An arginine, flanked along its strand by a glutamate and an isoleucine, marked the site studied here, a largely β-strand surface of a YceI-like family protein from Sphingobacterium. The binder was a 112-residue nanobody.

Target sequence: MKKEYWLLDEEHSSIVFKVKHMVISTVMGHFPRFQVNATIEDSDVKKGSIECIIYPKDVTTNDKYRDNHLVSPELFDVERYQEIRFISEDFKRTAKEFHLKGELTIKDITKTIEIPVTFLGKNKVNNIERAAFESNFVINRDDFNLTYTPLIESGGMVLGNEVSLSVHVTLINKQV

Starting nanobody: EVQLVESGGGLVQAGGSLRLSCVASGINIEDHWMAWYRQPPGNERDWVATIFVESANYADSVKGRFTVSRDNAKNTLYLQMNSLEPEDTATYYCWDFRKQIWGQGTLVTVSS

Backbone model:
């Protein structure tokens, strides 16, 4: 069986998130450091795996005080839980739009989720083959014990439970 | 049964070098996403380096000093550690992403 390996093109990939704040506003941030590896194990593209690690320590919303809170024990607790992990071993790209079923681990909790994916295109330039994908989906932060009391301080910063993720991933085919 | 066994730890003077080994059994590491982590005394486990196929990535604190590699014929993952500092003192763990398993660890002590 001939395997194909696809590695992250970090310069053309992003993970952005949004959370509602006090109904009327939105907190937007991103995870600047993450890795994605894909292995295709079958010539008819019926079997493979996608493995992703996100390092939440570097999360940014462009607000230093909010970023410090995100990485604190109340939320990501990055000194204890240094990685967000996702693995999917059940995917087929038979259409422009498809789903990845996999396990998402945040902190010490793992949940099976289904991620919608859109294939954006593929090219080959100077013998380097690239494929681009995007995904927009929602997770509920209570499912991962990312709990946050709305009464932390006067002024009552209340964050919604739904986190909207926008993921753009460009992969490079590694010829071995 | 899948096992990862680290070795090569010990006491070394600051500025010295050490090479850690992680011998795998029950898996073929050739196309596994593997990593080195370390746990300083009294602290949580920190990521050090990863390798997938020929692609390696490093924590900022070790870039330029540490090199991860593997020998597929020996089914062994290596961590070459150069220019060691007292802050590198830790138990070093080998990790495999796909199987979600850790080795037992090997202690590295860097004296000033």
């Amino acid at each position: 069986m001939k395997k194909e390996y696809w590695l992250l093109d970090e310069e053309h990939s992003s993970i952005v998130f949004k959370v509602k704040h006090m109904v009327i506003s939105t907190v937007m941030g991103h995870f600047p450091r993450f890795q994605v590896n894909a292995t295709i194990e079958d010539s008819d593209v019926k079997k493979g795996s996608i493995e992703c690690i996100i390092y939440p320590k570097d999360v940014t919303t462009n607000d230093k005080y909010r970023d410090n809170h995100l990485v604190s024990p109340e939320l990501f607790d990055v000194e204890r839980y240094q990685e967000i992990r996702f693995i999917s071993e059940d995917f087929k790209r038979t259409a422009k739009e498809f789903h990845l079923k996999g396990e998402l681990t945040i902190k010490d909790i793992t949940k099976t989720i289904e991620i919608p994916v859109t294939f954006l295109g593929k090219n080959k330039v100077n013998n380097i083959e690239r494929a681009a994908f995007e995904s927009n989906f929602v997770i509920n932060r209570d499912d991962f014990n990312l709990t946050y009391t709305p009464l932390i301080e006067s002024g009552g910063m209340v964050l919604g439970n739904e986190v909207s993720l926008s993921v753009h991933v460009t992969l490079i085919n590694k010829q071995v | 049964e899948v096992q990862l066994v680290e070795s090569g730890g010990g006491l070394v003077q600051a500025g010295g070098s050490l090479r850690l080994s992680c011998v795998a059994s029950g898996i073929n590491i050739e196309d596994h996403w593997m990593a080195w982590y370390r746990q300083p005394p009294g602290n949580e486990r920190d990521w050090v380096a990863t390798i997938f196929v020929e692609s390696a990535n490093y924590a900022d604190s070790v870039k330029g000093r540490f090199t991860v590699s593997r020998d597929n014929a020996k089914n062994t993952l290596y961590l070459q550690m150069n220019s060691l500092e007292p802050e590198d003192t830790a138990t070093y763990y080998c990790w495999d992403f796909r199987k979600q398993i850790w080795g037992q660890g090997t202690l590295v002590t860097v004296s000033s």

All structures, and all gains or losses in binding, were computed rather than measured. Residues were numbered sequentially along each chain, not by an antibody scheme. Each step edited the best nanobody so far, the baseline, and was compared with it.

Step 1 made p.Phe52Asn in CDR2, where the phenylalanine lay against target Tyr5, Leu7 and Asn37. There was reason to expect much weaker binding. The variant had no reliable placement on the target, probably because a small polar amide could not cover this partly hydrophobic patch.

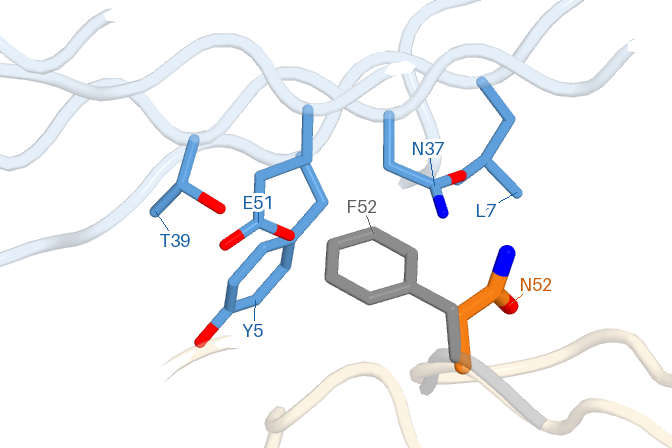
The p.Phe52Asn edit overlaid on the baseline pose near target Tyr5, Leu7 and Asn37, with the old side chain gray, the new one orange and target residues blue. Throughout, dashed lines are the polar contacts of just the one model drawn; the text counts only contacts that most of the models share.

Step 2 tried p.Phe52Val at the same patch. The variant's predicted affinity decreased sharply, and its position was again uncertain. Hydrophobicity alone seemed insufficient without the reach and flat face of a ring.

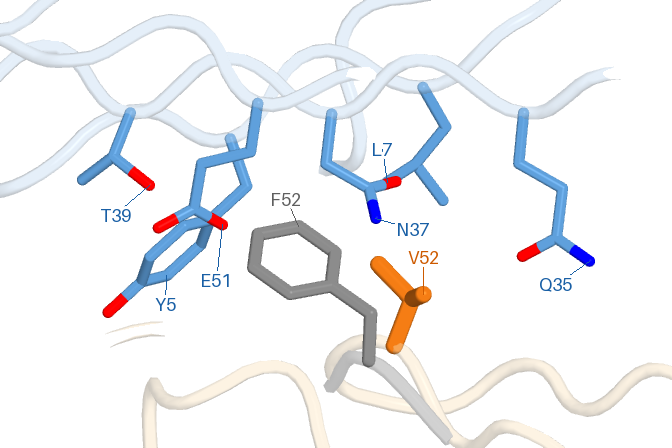
The p.Phe52Val edit overlaid on the baseline pose near target Tyr5, Leu7 and Asn37.

Step 3 combined p.Trp33Phe, p.Glu54Val and p.Gln100Arg. In CDR1, Trp33 covered target Gln35, Asn37, Glu51, Cys52 and Ile53. Glu54 in CDR2 had no stable partner, and Gln100 in CDR3 hydrogen-bonded to target Arg85. The model suggested that the combination severely hindered recognition. No dependable complex emerged. An arginine near Arg85 might have been repelled, but the edits could not be judged separately.

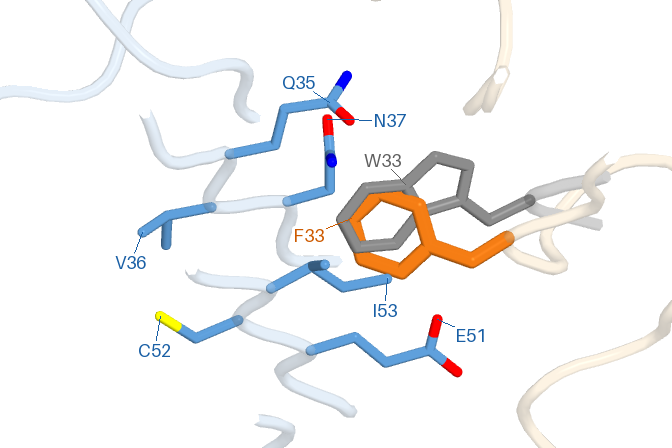
The p.Trp33Phe edit with target Gln35, Asn37, Glu51 and Ile53.

Step 4 made p.Trp95His in CDR3, where the tryptophan rested on target Ile53 and Arg85. There was reason to expect much stronger binding, and the variant became the baseline. His95 held no consistent contact in this model, but binder Arg98 gained a hydrogen bond to target Ser49 and packing against Glu89, while a few contacts elsewhere lapsed. The smaller ring may have let its neighbours settle more favorably.

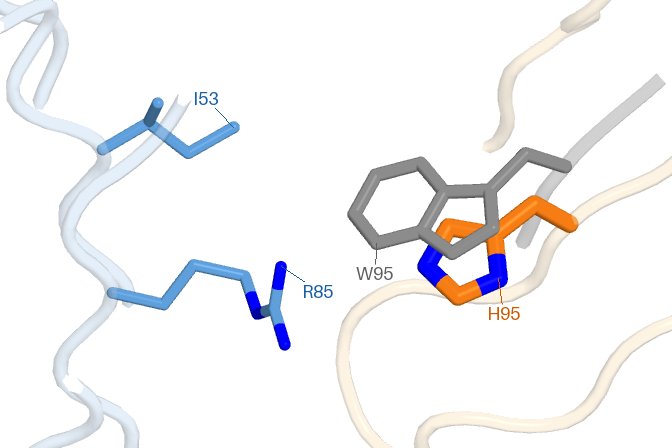
The p.Trp95His edit with target Ile53 and Arg85.

Step 5 introduced p.Phe52Pro, replacing the ring over target Tyr5, Leu7 and Asn37. Predicted affinity fell steeply. The variant could not be placed with confidence. Like asparagine and valine, proline lacked an aromatic face, and it may also have distorted the loop.

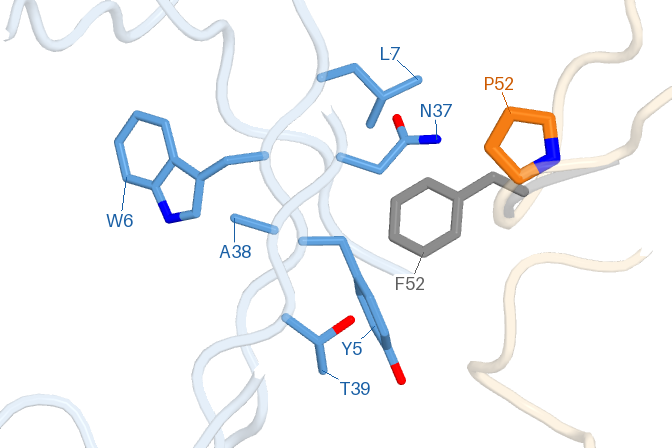
The p.Phe52Pro edit overlaid on the baseline pose near target Tyr5, Leu7 and Asn37.

Step 6 combined p.Glu30Ser, p.Trp33Phe and p.Glu54Asp. Glu30 in CDR1 grazed target Tyr5 and Val176, Trp33 lay on Gln35, Asn37, Glu51 and Ile53, and Glu54 had no lasting contact. The model suggested enhanced recognition, and all three edits were carried forward. Ser30 stayed clear of the target, Phe33 packed on Asn37 and Glu51, and Asp54 brushed Lys174. No single edit could be credited, although Phe33 was evidently acceptable in this setting.

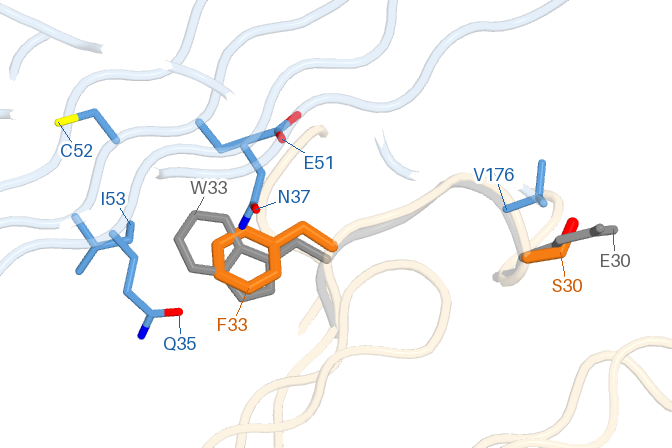
The p.Trp33Phe and p.Glu30Ser edits with target Asn37, Glu51, Ile53 and Val176.

Step 7 made p.Phe33Ala, removing the ring from target Asn37 and Glu51. Binding was expected to be much weaker. Alanine scarcely reached either residue, which probably left a gap in the interface.

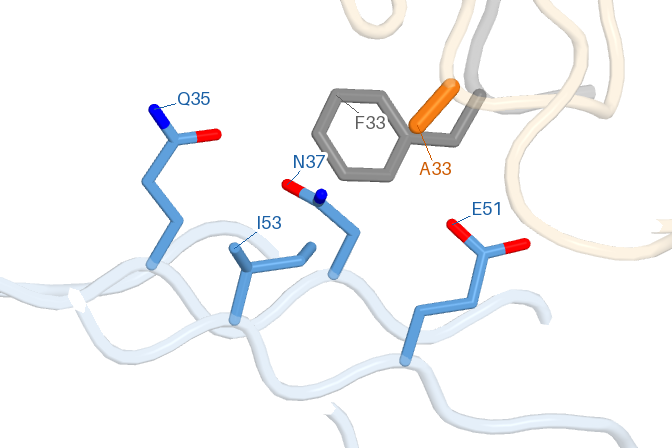
The p.Phe33Ala edit with target Asn37 and Glu51.

Step 8 combined p.Asp31Phe, p.Phe33Tyr and p.Asp54Asn. Asp31 in CDR1 formed a salt bridge with target Lys3 and a hydrogen bond to Tyr5, Phe33 lay on Asn37 and Glu51, and Asp54 just reached Lys174. The variant's computed affinity decreased greatly. No trustworthy pose was found. Removing acids near target lysines was a plausible cause, but could not be distinguished from adding the tyrosine.

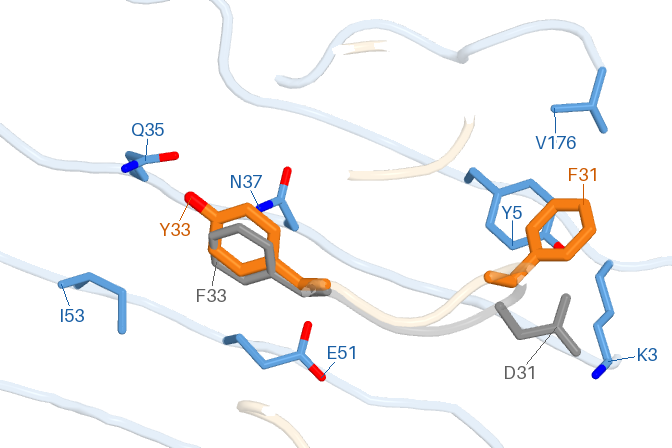
The p.Phe33Tyr and p.Asp31Phe edits overlaid on the baseline pose near target Lys3, Tyr5, Asn37 and Glu51.

Step 9 placed p.Phe33Leu at the contact with target Asn37 and Glu51. The model suggested that this strongly hindered recognition. Leucine packed on Glu51 and Ile53 and made a backbone hydrogen bond with Glu51, but missed Asn37. Binder Asp31 and Arg98 lost hydrogen bonds to target Tyr5 and Thr39, respectively. A branched side chain appeared to be a poor substitute for a flat one.

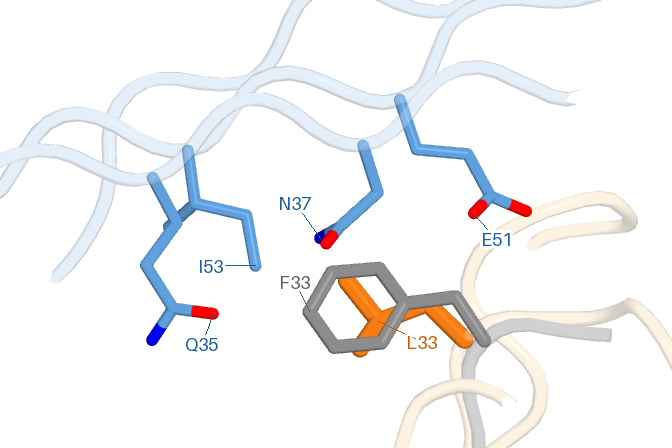
The p.Phe33Leu edit with target Asn37, Glu51 and Ile53.

Step 10 tested p.Phe33Tyr alone, adding a hydroxyl to the ring on target Asn37 and Glu51. There was reason to expect far weaker binding. The pose became unreliable, so this edit could have sufficed for the loss in step 8. Because the bulkier tryptophan had been accommodated earlier, the likely problem was a hydroxyl at the ring's tip, rather than size alone.

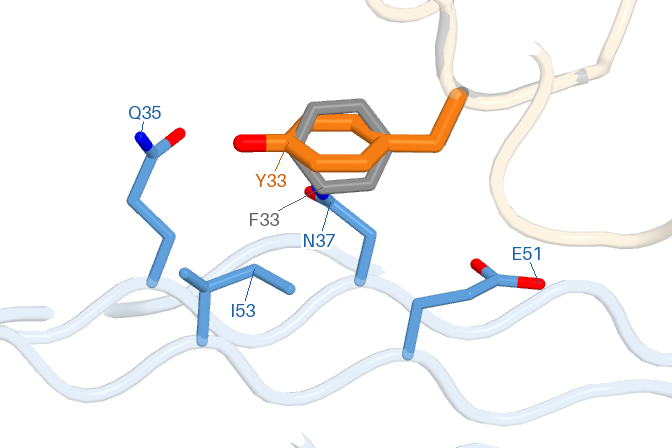
The p.Phe33Tyr edit overlaid on the baseline pose near target Asn37, Glu51 and Ile53.

Step 11 made p.His95Glu. In the current baseline, the histidine packed against target Arg85 and hydrogen-bonded to it. Predicted affinity dropped sharply. Although glutamate could in principle pair with arginine, no convincing complex formed. Loss of the ring, or repulsion from target Glu51 and Glu83, may have outweighed that attraction.

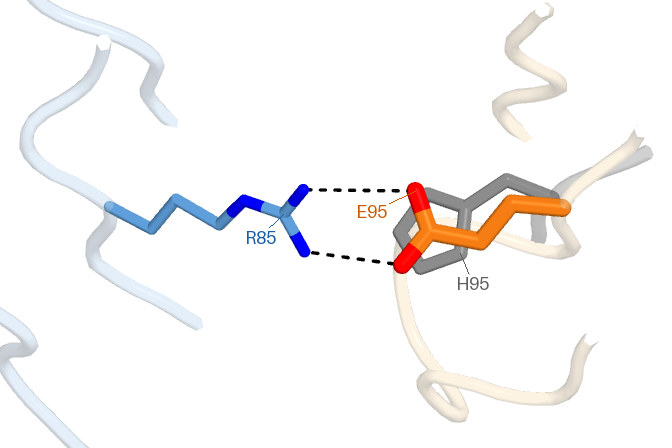
The p.His95Glu edit with target Arg85.

Step 12 introduced p.Asp54Gly, where the aspartate lightly touched target Lys174. The model suggested greatly impaired recognition. Glycine made no persistent contact, and binder Arg98 came close to the like-charged target Lys3. So faint an original contact hardly explained the loss, though longer-range attraction or loop shape may have mattered.

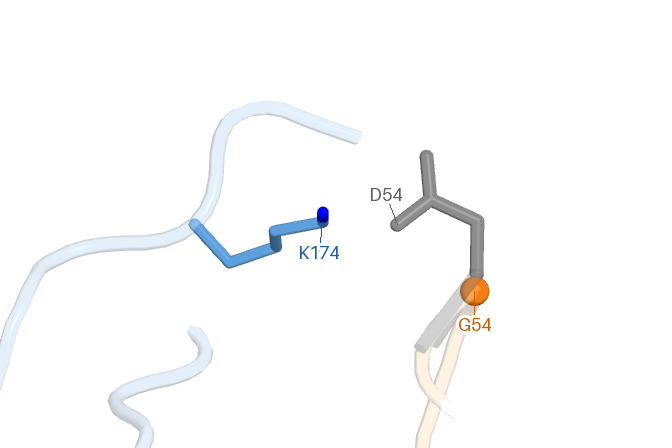
The p.Asp54Gly edit with target Lys174.

Step 13 reversed the charge beside target Lys174 with p.Asp54Arg. Binding was expected to weaken greatly. The nanobody had no well-defined position, consistent with repulsion from the lysine and a preference for an acid here.

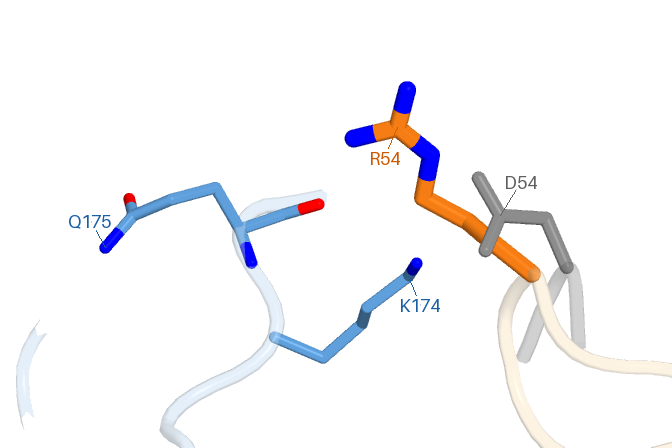
The p.Asp54Arg edit overlaid on the baseline pose near target Lys174 and Gln175.

Step 14 made p.His95Tyr, exchanging the ring that packed on and hydrogen-bonded to target Arg85. The variant's predicted affinity decreased. Tyrosine kept both interactions, and some packing was added elsewhere, so contacts did not explain the result. Together with the earlier tryptophan, it suggested that a compact ring fitted best.

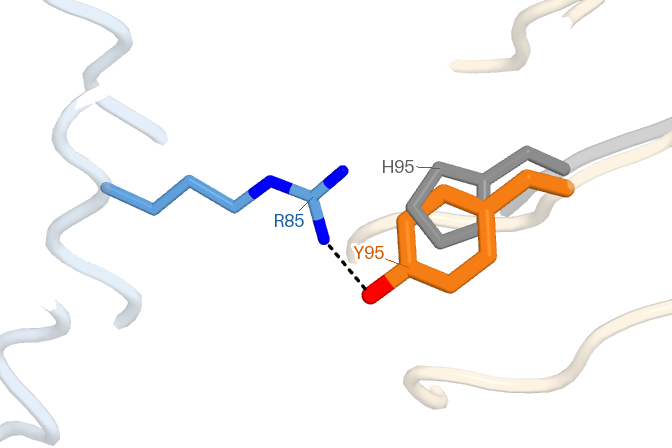
The p.His95Tyr edit with target Arg85.

Step 15 introduced p.Phe97Asp in CDR3, where the phenylalanine lay across target Glu51, Ile53 and Arg85. The model suggested that recognition suffered severely. The nanobody adopted a different pose, with Asp97 hydrogen-bonded to target His30. A carboxylate was probably ill suited to covering an isoleucine beside a glutamate.

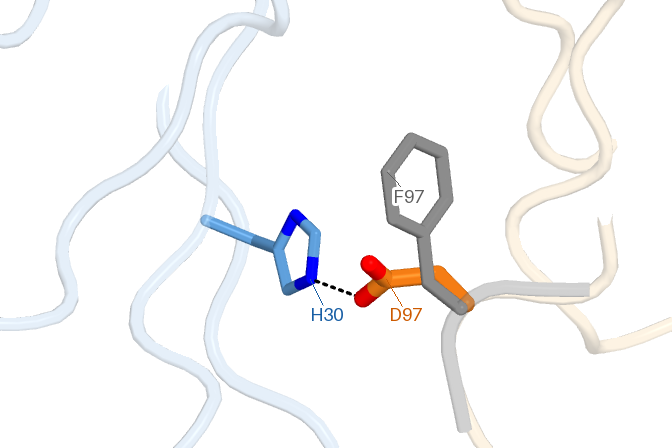
The p.Phe97Asp edit with target His30, the earlier binder overlaid on the variant's pose.

Step 16 tried p.Phe97Trp over the same target residues. There was reason to expect weaker binding. Tryptophan retained that packing, reached Ile87 and hydrogen-bonded to Glu83. However, binder Tyr37 and His95 lost their hydrogen bonds to target Arg85, and Phe33 left Asn37. The larger ring seemed to gain contacts at its neighbours' expense.

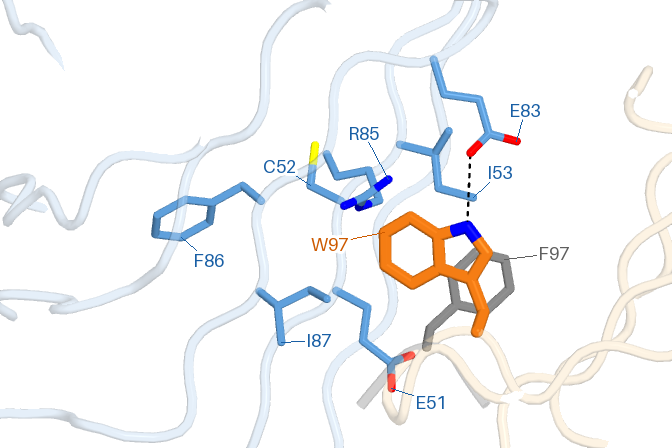
The p.Phe97Trp edit with target Glu51, Ile53, Glu83, Arg85 and Ile87.

Step 17 made p.Ser55Arg in CDR2, where the serine only skimmed target Leu7. Computed affinity increased, and the variant became the baseline. Arginine packed on Leu7 and hydrogen-bonded to the backbone of Leu8, while binder Phe33, Asp46 and Trp47 gained packing. Its long chain probably helped by covering the leucine and carrying a donor to the strand's backbone.

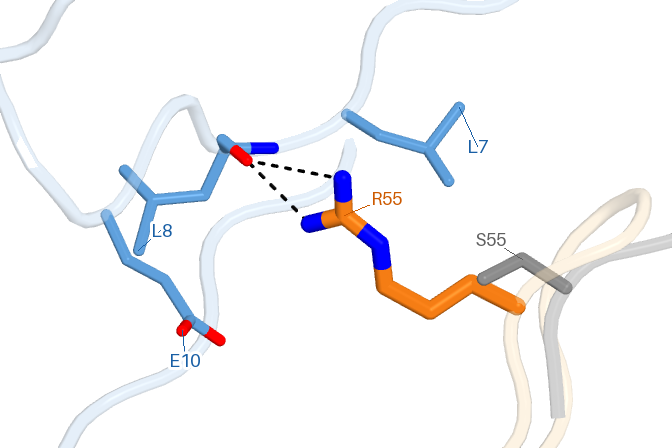
The p.Ser55Arg edit with target Leu7, Leu8 and Glu10.

Step 18 combined p.Asp54Gly, p.Arg55Tyr and p.Lys99Asn. Asp54 now formed a salt bridge with target Lys174, Arg55 engaged Leu7 and Leu8, and Lys99 in CDR3 paired with Glu89. The model suggested that these edits strongly hindered recognition. Gly54 and Asn99 had no stable partners, and Tyr55 packed on Leu7 and Lys174 without the backbone hydrogen bond. Lost charge pairing was a likely contributor, but p.Asp54Gly had already been costly alone, leaving the other edits' effects uncertain.

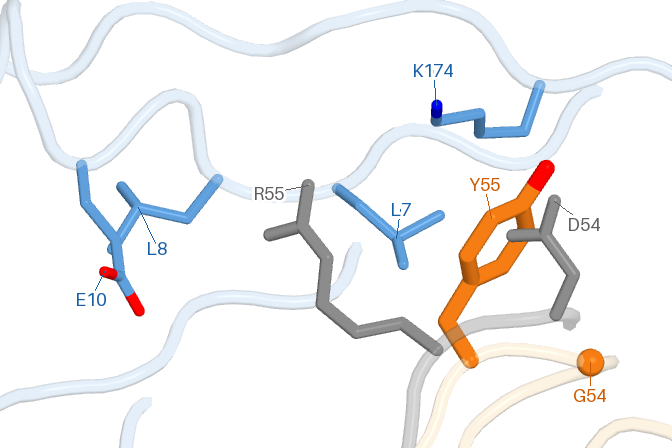
The p.Arg55Tyr and p.Asp54Gly edits with target Leu7, Leu8 and Lys174.

The best design overall came from step 17 and carried p.Glu30Ser, p.Trp33Phe, p.Glu54Asp, p.Ser55Arg and p.Trp95His. It had a confidently modelled interface and was predicted to bind far better than the starting nanobody.

Final nanobody: EVQLVESGGGLVQAGGSLRLSCVASGINISDHFMAWYRQPPGNERDWVATIFVDRANYADSVKGRFTVSRDNAKNTLYLQMNSLEPEDTATYYCHDFRKQIWGQGTLVTVSS

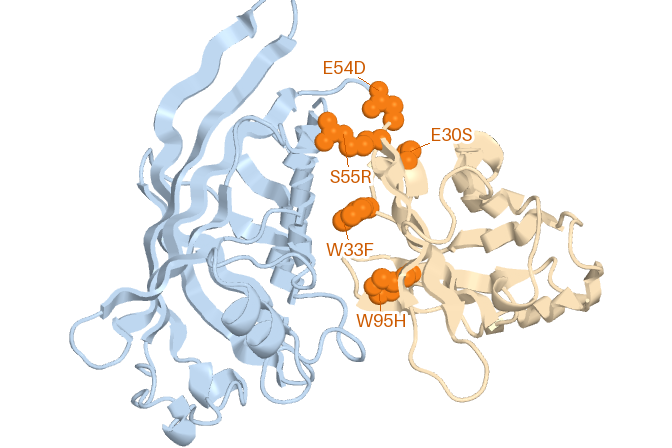
The whole final complex, with the target pale blue, the binder pale orange and side chains that differ from the start as orange spheres.

Overall, the predictions favored closely fitted rings on the target's strands: binder Phe52 on Tyr5, Leu7 and Asn37, Phe33 on Asn37, Glu51 and Ile53, Phe97 on Glu51, Ile53 and Arg85, and a compact His95 against Arg85. Around these, they favored an acid at binder position 54 near target Lys174 and a long hydrogen-bond donor at 55, reaching over Leu7 to Leu8. Binder Asp31, Arg98 and Lys99 paired with target Lys3, Glu51 and Glu89, respectively, and framework Tyr37, Glu44, Asp46 and Trp47 added support, although none was tested alone. The predictions disfavored non-aromatic residues at binder positions 33 and 52, tyrosine at 33, acids or larger rings at 95 and 97, and glycine or arginine at 54.